An aspartate sits in a loop of this target, a cyclic nucleotide-binding domain-containing protein from Sulfurimonas, right beside a patch of mostly hydrophobic side chains. The binder is a 120-residue nanobody, with residues numbered sequentially rather than by an antibody scheme. Every structure and binding outcome here is a computational prediction, not a measured result.

Target: MDMSVFEFYDKLEQPAKDFLKMRLHPVEAPADTLLFNQGDVCDSVLFLTSGEIKLTKQTEDNQEELLYTLQAGKQCIVNTASTLSQTPAIATATSTTDITGYILDMYSLQDLTKRSEPYMNYIFSIYTLDCKN

Starting nanobody: EVQLVESGGGLVQPGGSLRLSCAASGFLFSLYKMAWFRQAPGKEREFVAESRSSGNPNYGASVVGRFTMSRDDSKNTVYLQMNSLRAEDTAVYYCAAATAFGRISQASYWGQGTLVTVSS

This is the structural model for those sequences.
Amino acid sequence: MDMSVFEFYDKLEQPAKDFLKMRLHPVEAPADTLLFNQGDVCDSVLFLTSGEIKLTKQTEDNQEELLYTLQAGKQCIVNTASTLSQTPAIATATSTTDITGYILDMYSLQDLTKRSEPYMNYIFSIYTLDCKN
Amino acid sequence: EVQLVESGGGLVQPGGSLRLSCAASGFLFSLYKMAWFRQAPGKEREFVAESRSSGNPNYGASVVGRFTMSRDDSKNTVYLQMNSLRAEDTAVYYCAAATAFGRISQASYWGQGTLVTVSS
Repeated sequence: MDMSVFEFYDKLEQPAKDFLKMRLHPVEAPADTLLFNQGDVCDSVLFLTSGEIKLTKQTEDNQEELLYTLQAGKQCIVNTASTLSQTPAIATATSTTDITGYILDMYSLQDLTKRSEPYMNYIFSIYTLDCKN
Repeated sequence: EVQLVESGGGLVQPGGSLRLSCAASGFLFSLYKMAWFRQAPGKEREFVAESRSSGNPNYGASVVGRFTMSRDDSKNTVYLQMNSLRAEDTAVYYCAAATAFGRISQASYWGQGTLVTVSS
């Protein structure tokens, strides 16, 4: 397990790192793989460790609008917000390269946010930065 | 194109066993949650079992202890081993798929179903 691309990971206490080792599930996918659809209510989150993902939404005239691209080392705000609030994802996520990463289920994510101040600070930081977009 | 094709349904006596299969294509199987649902005549669709690519399957209360779900990612196939069958297990059994991130209750893909009849 290699989470070193995430800046928050080195700030975690050892129990939080051990918890993640127990709960993270590795994932990989080739380019052009659908990861979740606009309208899905997510129950797990992706930690992208390599590759790139595009976030798109369907416009009223059935065109696809790019909202942003996700680089390795960040959690997707669309996926994470949908998981934490249990609301529909506002965009579709599709890999644009081969990707690797880890999946964390909703209950483990909730437990991590309750027990790890460094992780909670990270979550607030991704919401704050994405508000400028 | 995404396809889920169930097979293995049929007529079986109470107390008997059947094994259902669902062959999947058109998506990266290891990324998807797979599930079985069933719908008896005149009833709402009922959750039976679900499985991620890792971890233990989850079961509906009415089938726990009698049904076992498994998956073979190398064959893009899920199975439902149904033991100790009862008349109330009579239903059309559906295979469903959702991405690893979405709730299975909102599965995007569904098979056409395979009929299981438990009758003496």

That aspartate is the target's D43, and it starts out in salt bridges with the nanobody's K33 (CDR1) and R52 (CDR2). From CDR3, F101 lies against the target's L35, F36, S44, V45, L46 and I103, while the binder's T99, R103 and Q106 hydrogen-bond to the target backbone. Each mutant is built on the incumbent, meaning the best design so far, and compared with it.

Y32G+F101A+R103H is less likely to bind than the start, by the model. Alanine at binder position 101 keeps the backbone hydrogen bond to the target's D43, but packs against only F36 and C42. H103 hydrogen-bonds to the target's D43 and Q86, yet the bonds from binder positions 103 and 106 to the V41 backbone disappear. Position 32 has no steady contact either way. Lost packing and lost backbone bonds are both plausible causes.

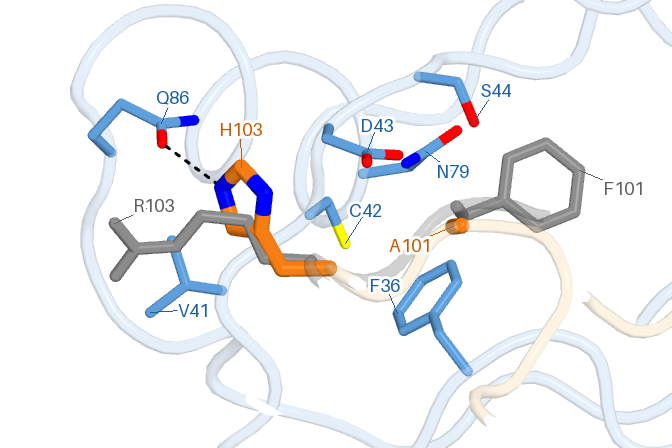
F101A and R103H near the target's F36, V41, C42 and D43, with old side chains in gray, new ones in orange and target residues in blue. The close-ups each come from a single predicted structure, whose polar contacts are dashed; the text follows the consensus of the predictions, so the two can differ.

L28R+K33R is predicted to be damaging. Arginine at binder position 33 preserves the salt bridge to D43, while position 28, in CDR1, shifts from the target's A29 to P30. Those small nonpolar residues may suit leucine better than a charged side chain, though the contacts change little.

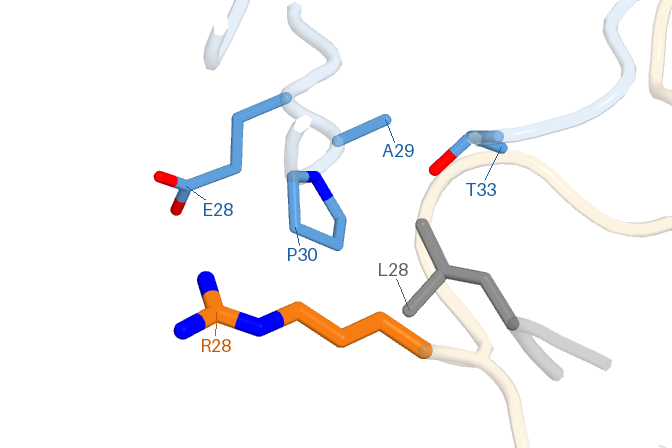
L28R beside the target's A29 and P30.

With K33H+A100S, the model finds binding far less likely. It cannot place the nanobody with confidence, so there are no new contacts to read. A mostly neutral histidine would be unlikely to keep the salt bridge to the target's D43, and serine adds polarity to CDR3, but neither can be singled out.

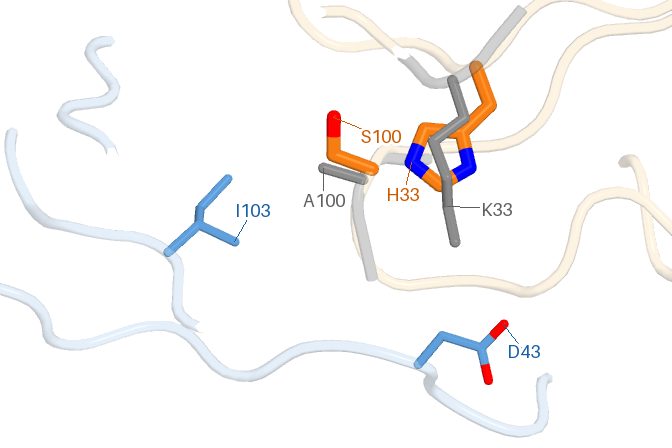
A100S and K33H with the target's D43 and I103.

F101W+Q106K is predicted to be severely damaging, and it too yields no reliable complex. Tryptophan may be too large for the space that phenylalanine occupies, and lysine replaces a glutamine that bonds to the backbone of the target's V41.

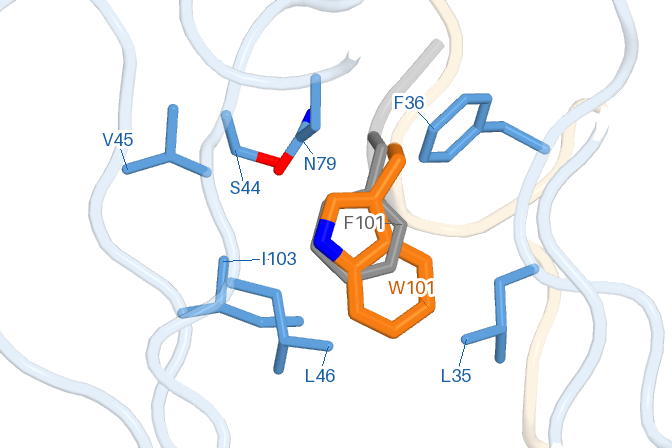
F101W among the target's L35, F36, V45, L46 and I103.

R52L+T99V lowers the modelled likelihood of binding. Leucine rests on the target's H25 and I103 but gives up the salt bridge to D43. Valine is shaped like threonine without the hydroxyl, and it only grazes the target's L35, with no hydrogen bond. The binder's R103 also loses its backbone bond to V41. The new hydrophobic contact apparently does not repay these polar losses.

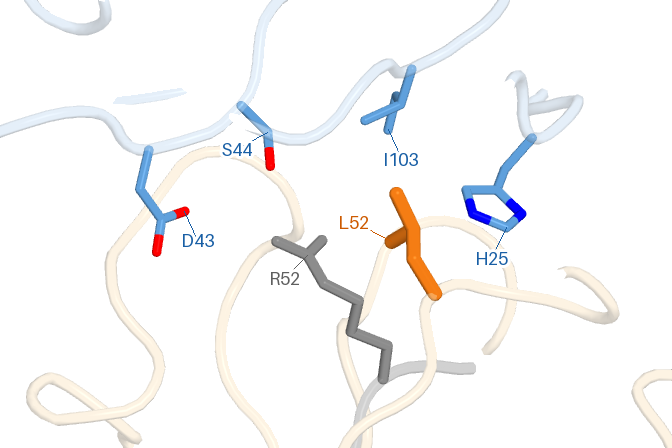
R52L near the target's H25, D43 and I103.

For S54L+F101Y, the prediction is again damaging. Leucine in CDR2 packs against the target's H25 where serine hydrogen-bonded to it. Tyrosine keeps the contacts of phenylalanine, but brings a hydroxyl into largely nonpolar surroundings. Either the missing bond or that hydroxyl could be the cost.

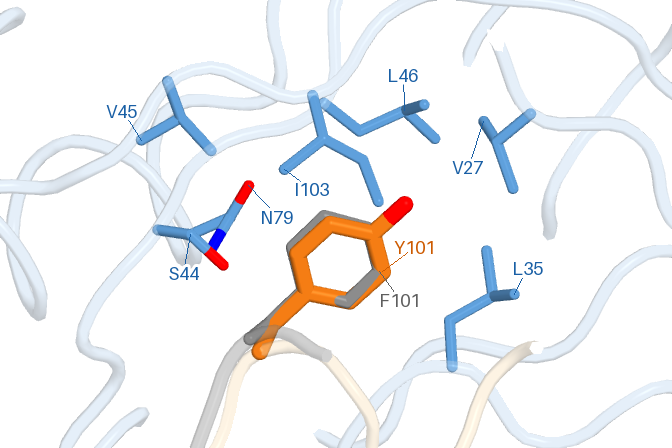
F101Y among the target's L35, V45, L46 and I103.

F101V+G102V is predicted to be advantageous and becomes the incumbent. V101 covers less of the target, just F36 and S44, but now pairs its backbone with S44 as well as D43. V102 packs against the target's F36 and D40, where glycine only brushed the loop. The binder's A100 trades its hydrogen bond to S44 for contact with the target's I103. Beta-branched residues favor an extended backbone, so the two valines may help CDR3 lie along the target like a strand.

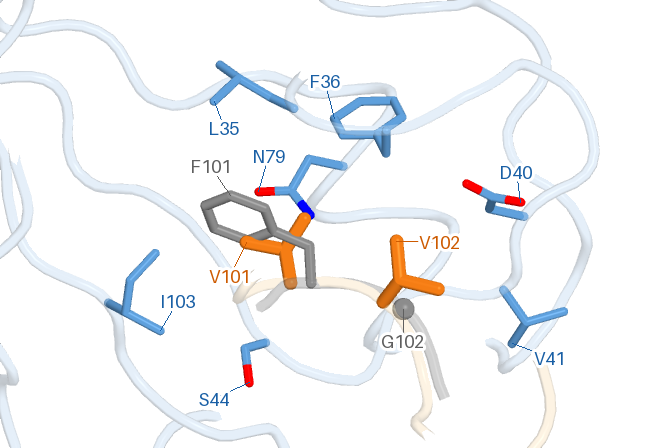
F101V and G102V beside the target's F36, D40 and S44.

K33R+R103I is predicted to be tolerated, with no real gain, so the incumbent stays. R33 keeps the salt bridge to the target's D43. Isoleucine loses a hydrogen bond that the incumbent's R103 makes to the target's Q86, but retains the backbone bond to V41 and the packing on V41 and D43. This suggests that binder position 103 needs no positive charge. It also points toward L28R as the earlier problem, although the background has changed since.

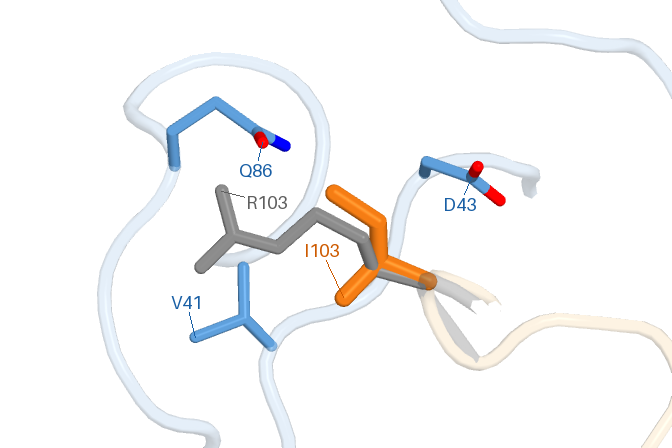
R103I with the target's V41, D43 and Q86.

L31F+A100L+Q106D is more likely to bind, by the model, and all three substitutions are carried forward. In CDR1, L31 reached only the target's L35, whereas F31 spreads across V27, A29, T33 and L35. L100 makes only glancing contacts, and D106 keeps the hydrogen bond to the backbone of the target's V41. The binder's R52 loses a bond to S44. A broad ring on a mostly nonpolar surface is the clearest structural gain, but it is not tested alone.

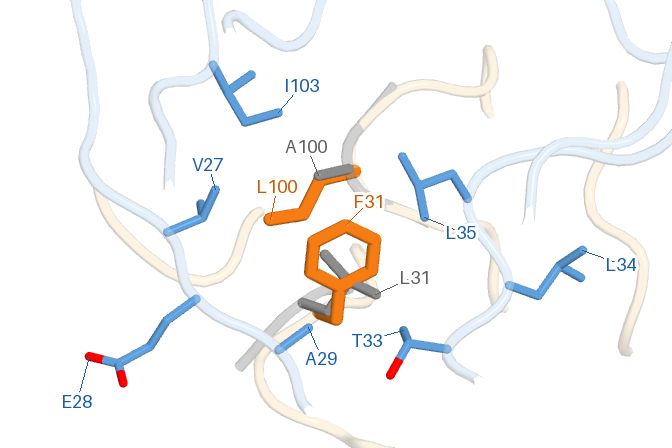
L31F and A100L near the target's V27, A29, T33, L35 and I103.

The model predicts T99N+V101F to be damaging, even though the contacts look richer. N99 bonds to the backbone of the target's L34 as well as L35. F101 regains L35, V45, L46 and I103 and keeps its backbone pairing, though it leaves F36. The contacts do not explain the outcome, a reminder that touching more of the target need not improve a design.

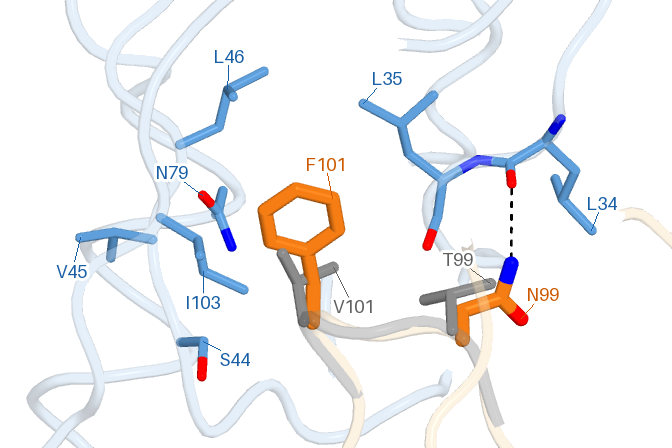
V101F and T99N with the target's L34, L35, V45, L46 and I103.

L100Q+V102H also comes out less likely to bind in the model. Q100 packs against the target's I103, while H102 keeps D40 but loses F36. The binder's R52 and I104 pick up hydrogen bonds, and its D106 loses the one to the target's V41. Putting polar side chains beside hydrophobic target residues may cost more than the new bonds return.

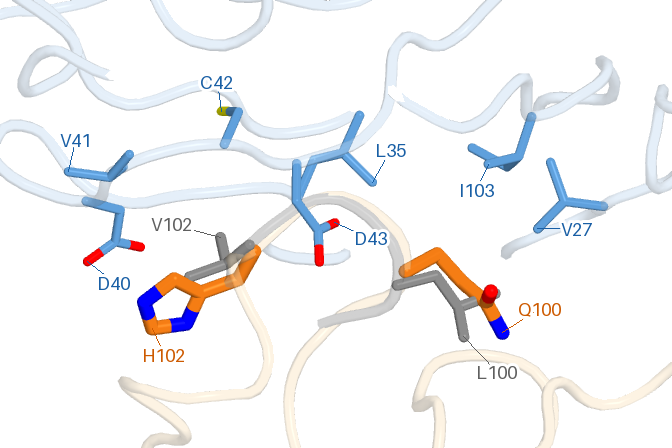
V102H and L100Q near the target's V27, D40, D43 and I103.

F31Q+R103G makes binding far less likely, by the model. Glutamine merely skims the target from E28 to P30 and at T33, leaving V27 and L35. Glycine keeps the backbone bond to the target's V41 but has no side chain to pack on V41 or D43, and the binder's D106 loses its bond too. Since isoleucine was tolerated at binder position 103, any cost there probably reflects lost bulk or added flexibility.

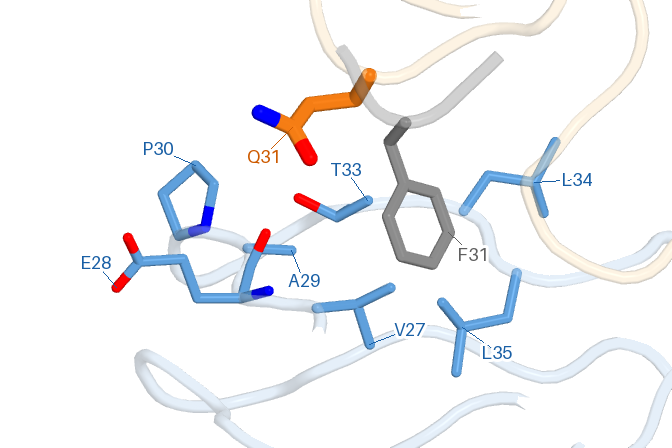
F31Q beside the target's V27, A29, P30, T33 and L35.

F31H+T99Y is predicted to be heavily damaging. Histidine touches only the target's A29 and P30, so a smaller, more polar ring does not reproduce the reach of phenylalanine. Y99 lies against the target's L34 and L35 without threonine's hydrogen bond to the backbone. Both losses could contribute.

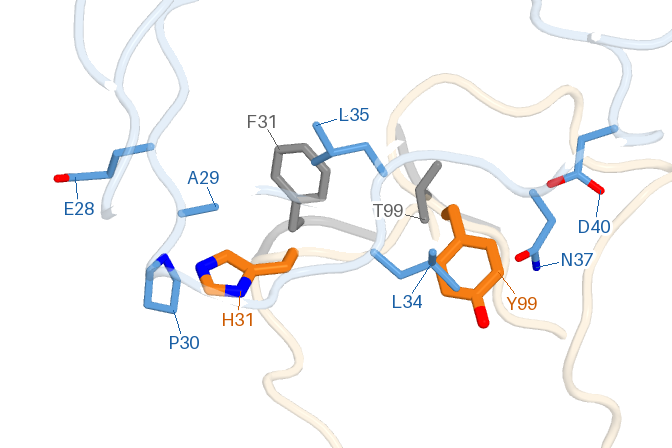
F31H and T99Y with the target's A29, P30, L34 and L35.

L28T+L100Q+V101H leaves binding far less likely in the model, with no dependable placement of the nanobody. Each substitution makes a hydrophobic position more polar, including those that faced the target's A29 and F36. That is a reasonable explanation, but there are no new contacts to check it against.

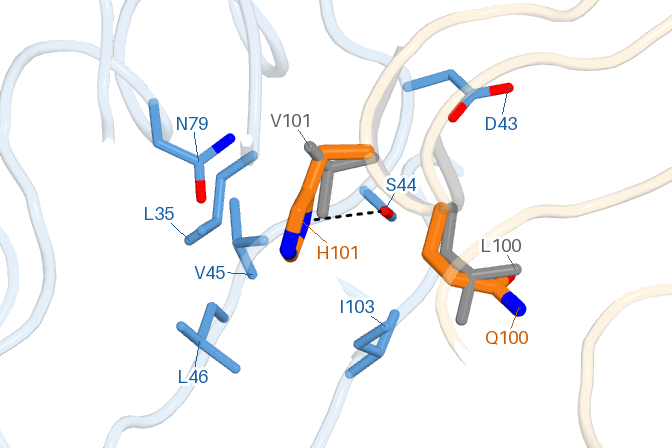
V101H and L100Q near the target's L35, D43, S44 and I103.

K33N+I104V is predicted to be advantageous and takes over as the incumbent. Neither new residue makes steady contact with the target, so the salt bridge from binder position 33 to D43 is gone. Elsewhere, the binder's R52 regains its hydrogen bond to S44, S54 packs against H25, and L100 settles on V27. The benefit may be indirect, with smaller side chains letting their neighbors seat better. Losing that salt bridge alone is therefore unlikely to explain the K33H+A100S result.

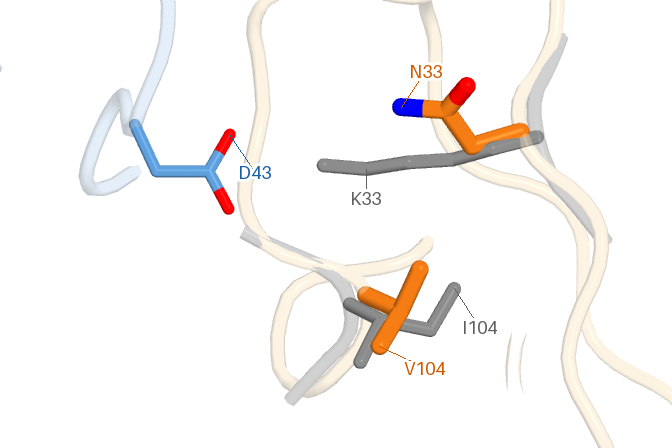
K33N and I104V with the target's D43.

This is the best design of the run, carrying L31F+K33N+A100L+F101V+G102V+I104V+Q106D. By the model it is far more likely to bind than the start, and its interface is confidently predicted.

Final nanobody: EVQLVESGGGLVQPGGSLRLSCAASGFLFSFYNMAWFRQAPGKEREFVAESRSSGNPNYGASVVGRFTMSRDDSKNTVYLQMNSLRAEDTAVYYCAAATLVVRVSDASYWGQGTLVTVSS

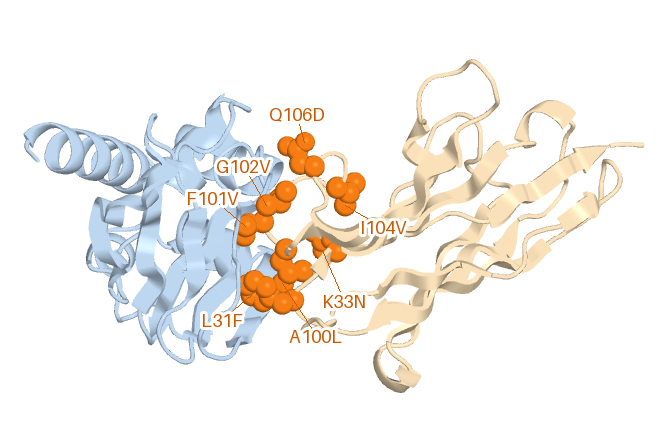
The final complex, with the target in pale blue, the binder in pale orange and the side chains that differ from the start as orange spheres.

The predictions favor a CDR3 that follows the target's backbone from V41 to S44, hydrogen-bonding through binder positions 101 and 103. They favor valines at 101 and 102 against the target's F36, leucine at 100 against its V27 and I103, and phenylalanine at 31 across its V27, A29, T33 and L35. Binder position 103 appears to need a side chain that packs, either arginine or isoleucine, and leucine at 28 suits the target's A29.

The polar contacts the model favors run from the binder's R52 to D43 and S44, from S54 to H25, from T99 to the L35 backbone, and from position 106 to the V41 backbone. K33's salt bridge looks dispensable, and D106 is accepted despite lying near the target's like-charged D40.

The predictions go against polar residues at binder positions 31 and 100 to 102, a ring at 101 once valine is in place, glycine at 103, and replacing T99. Because every mutant combines substitutions, these single-position preferences remain inferences.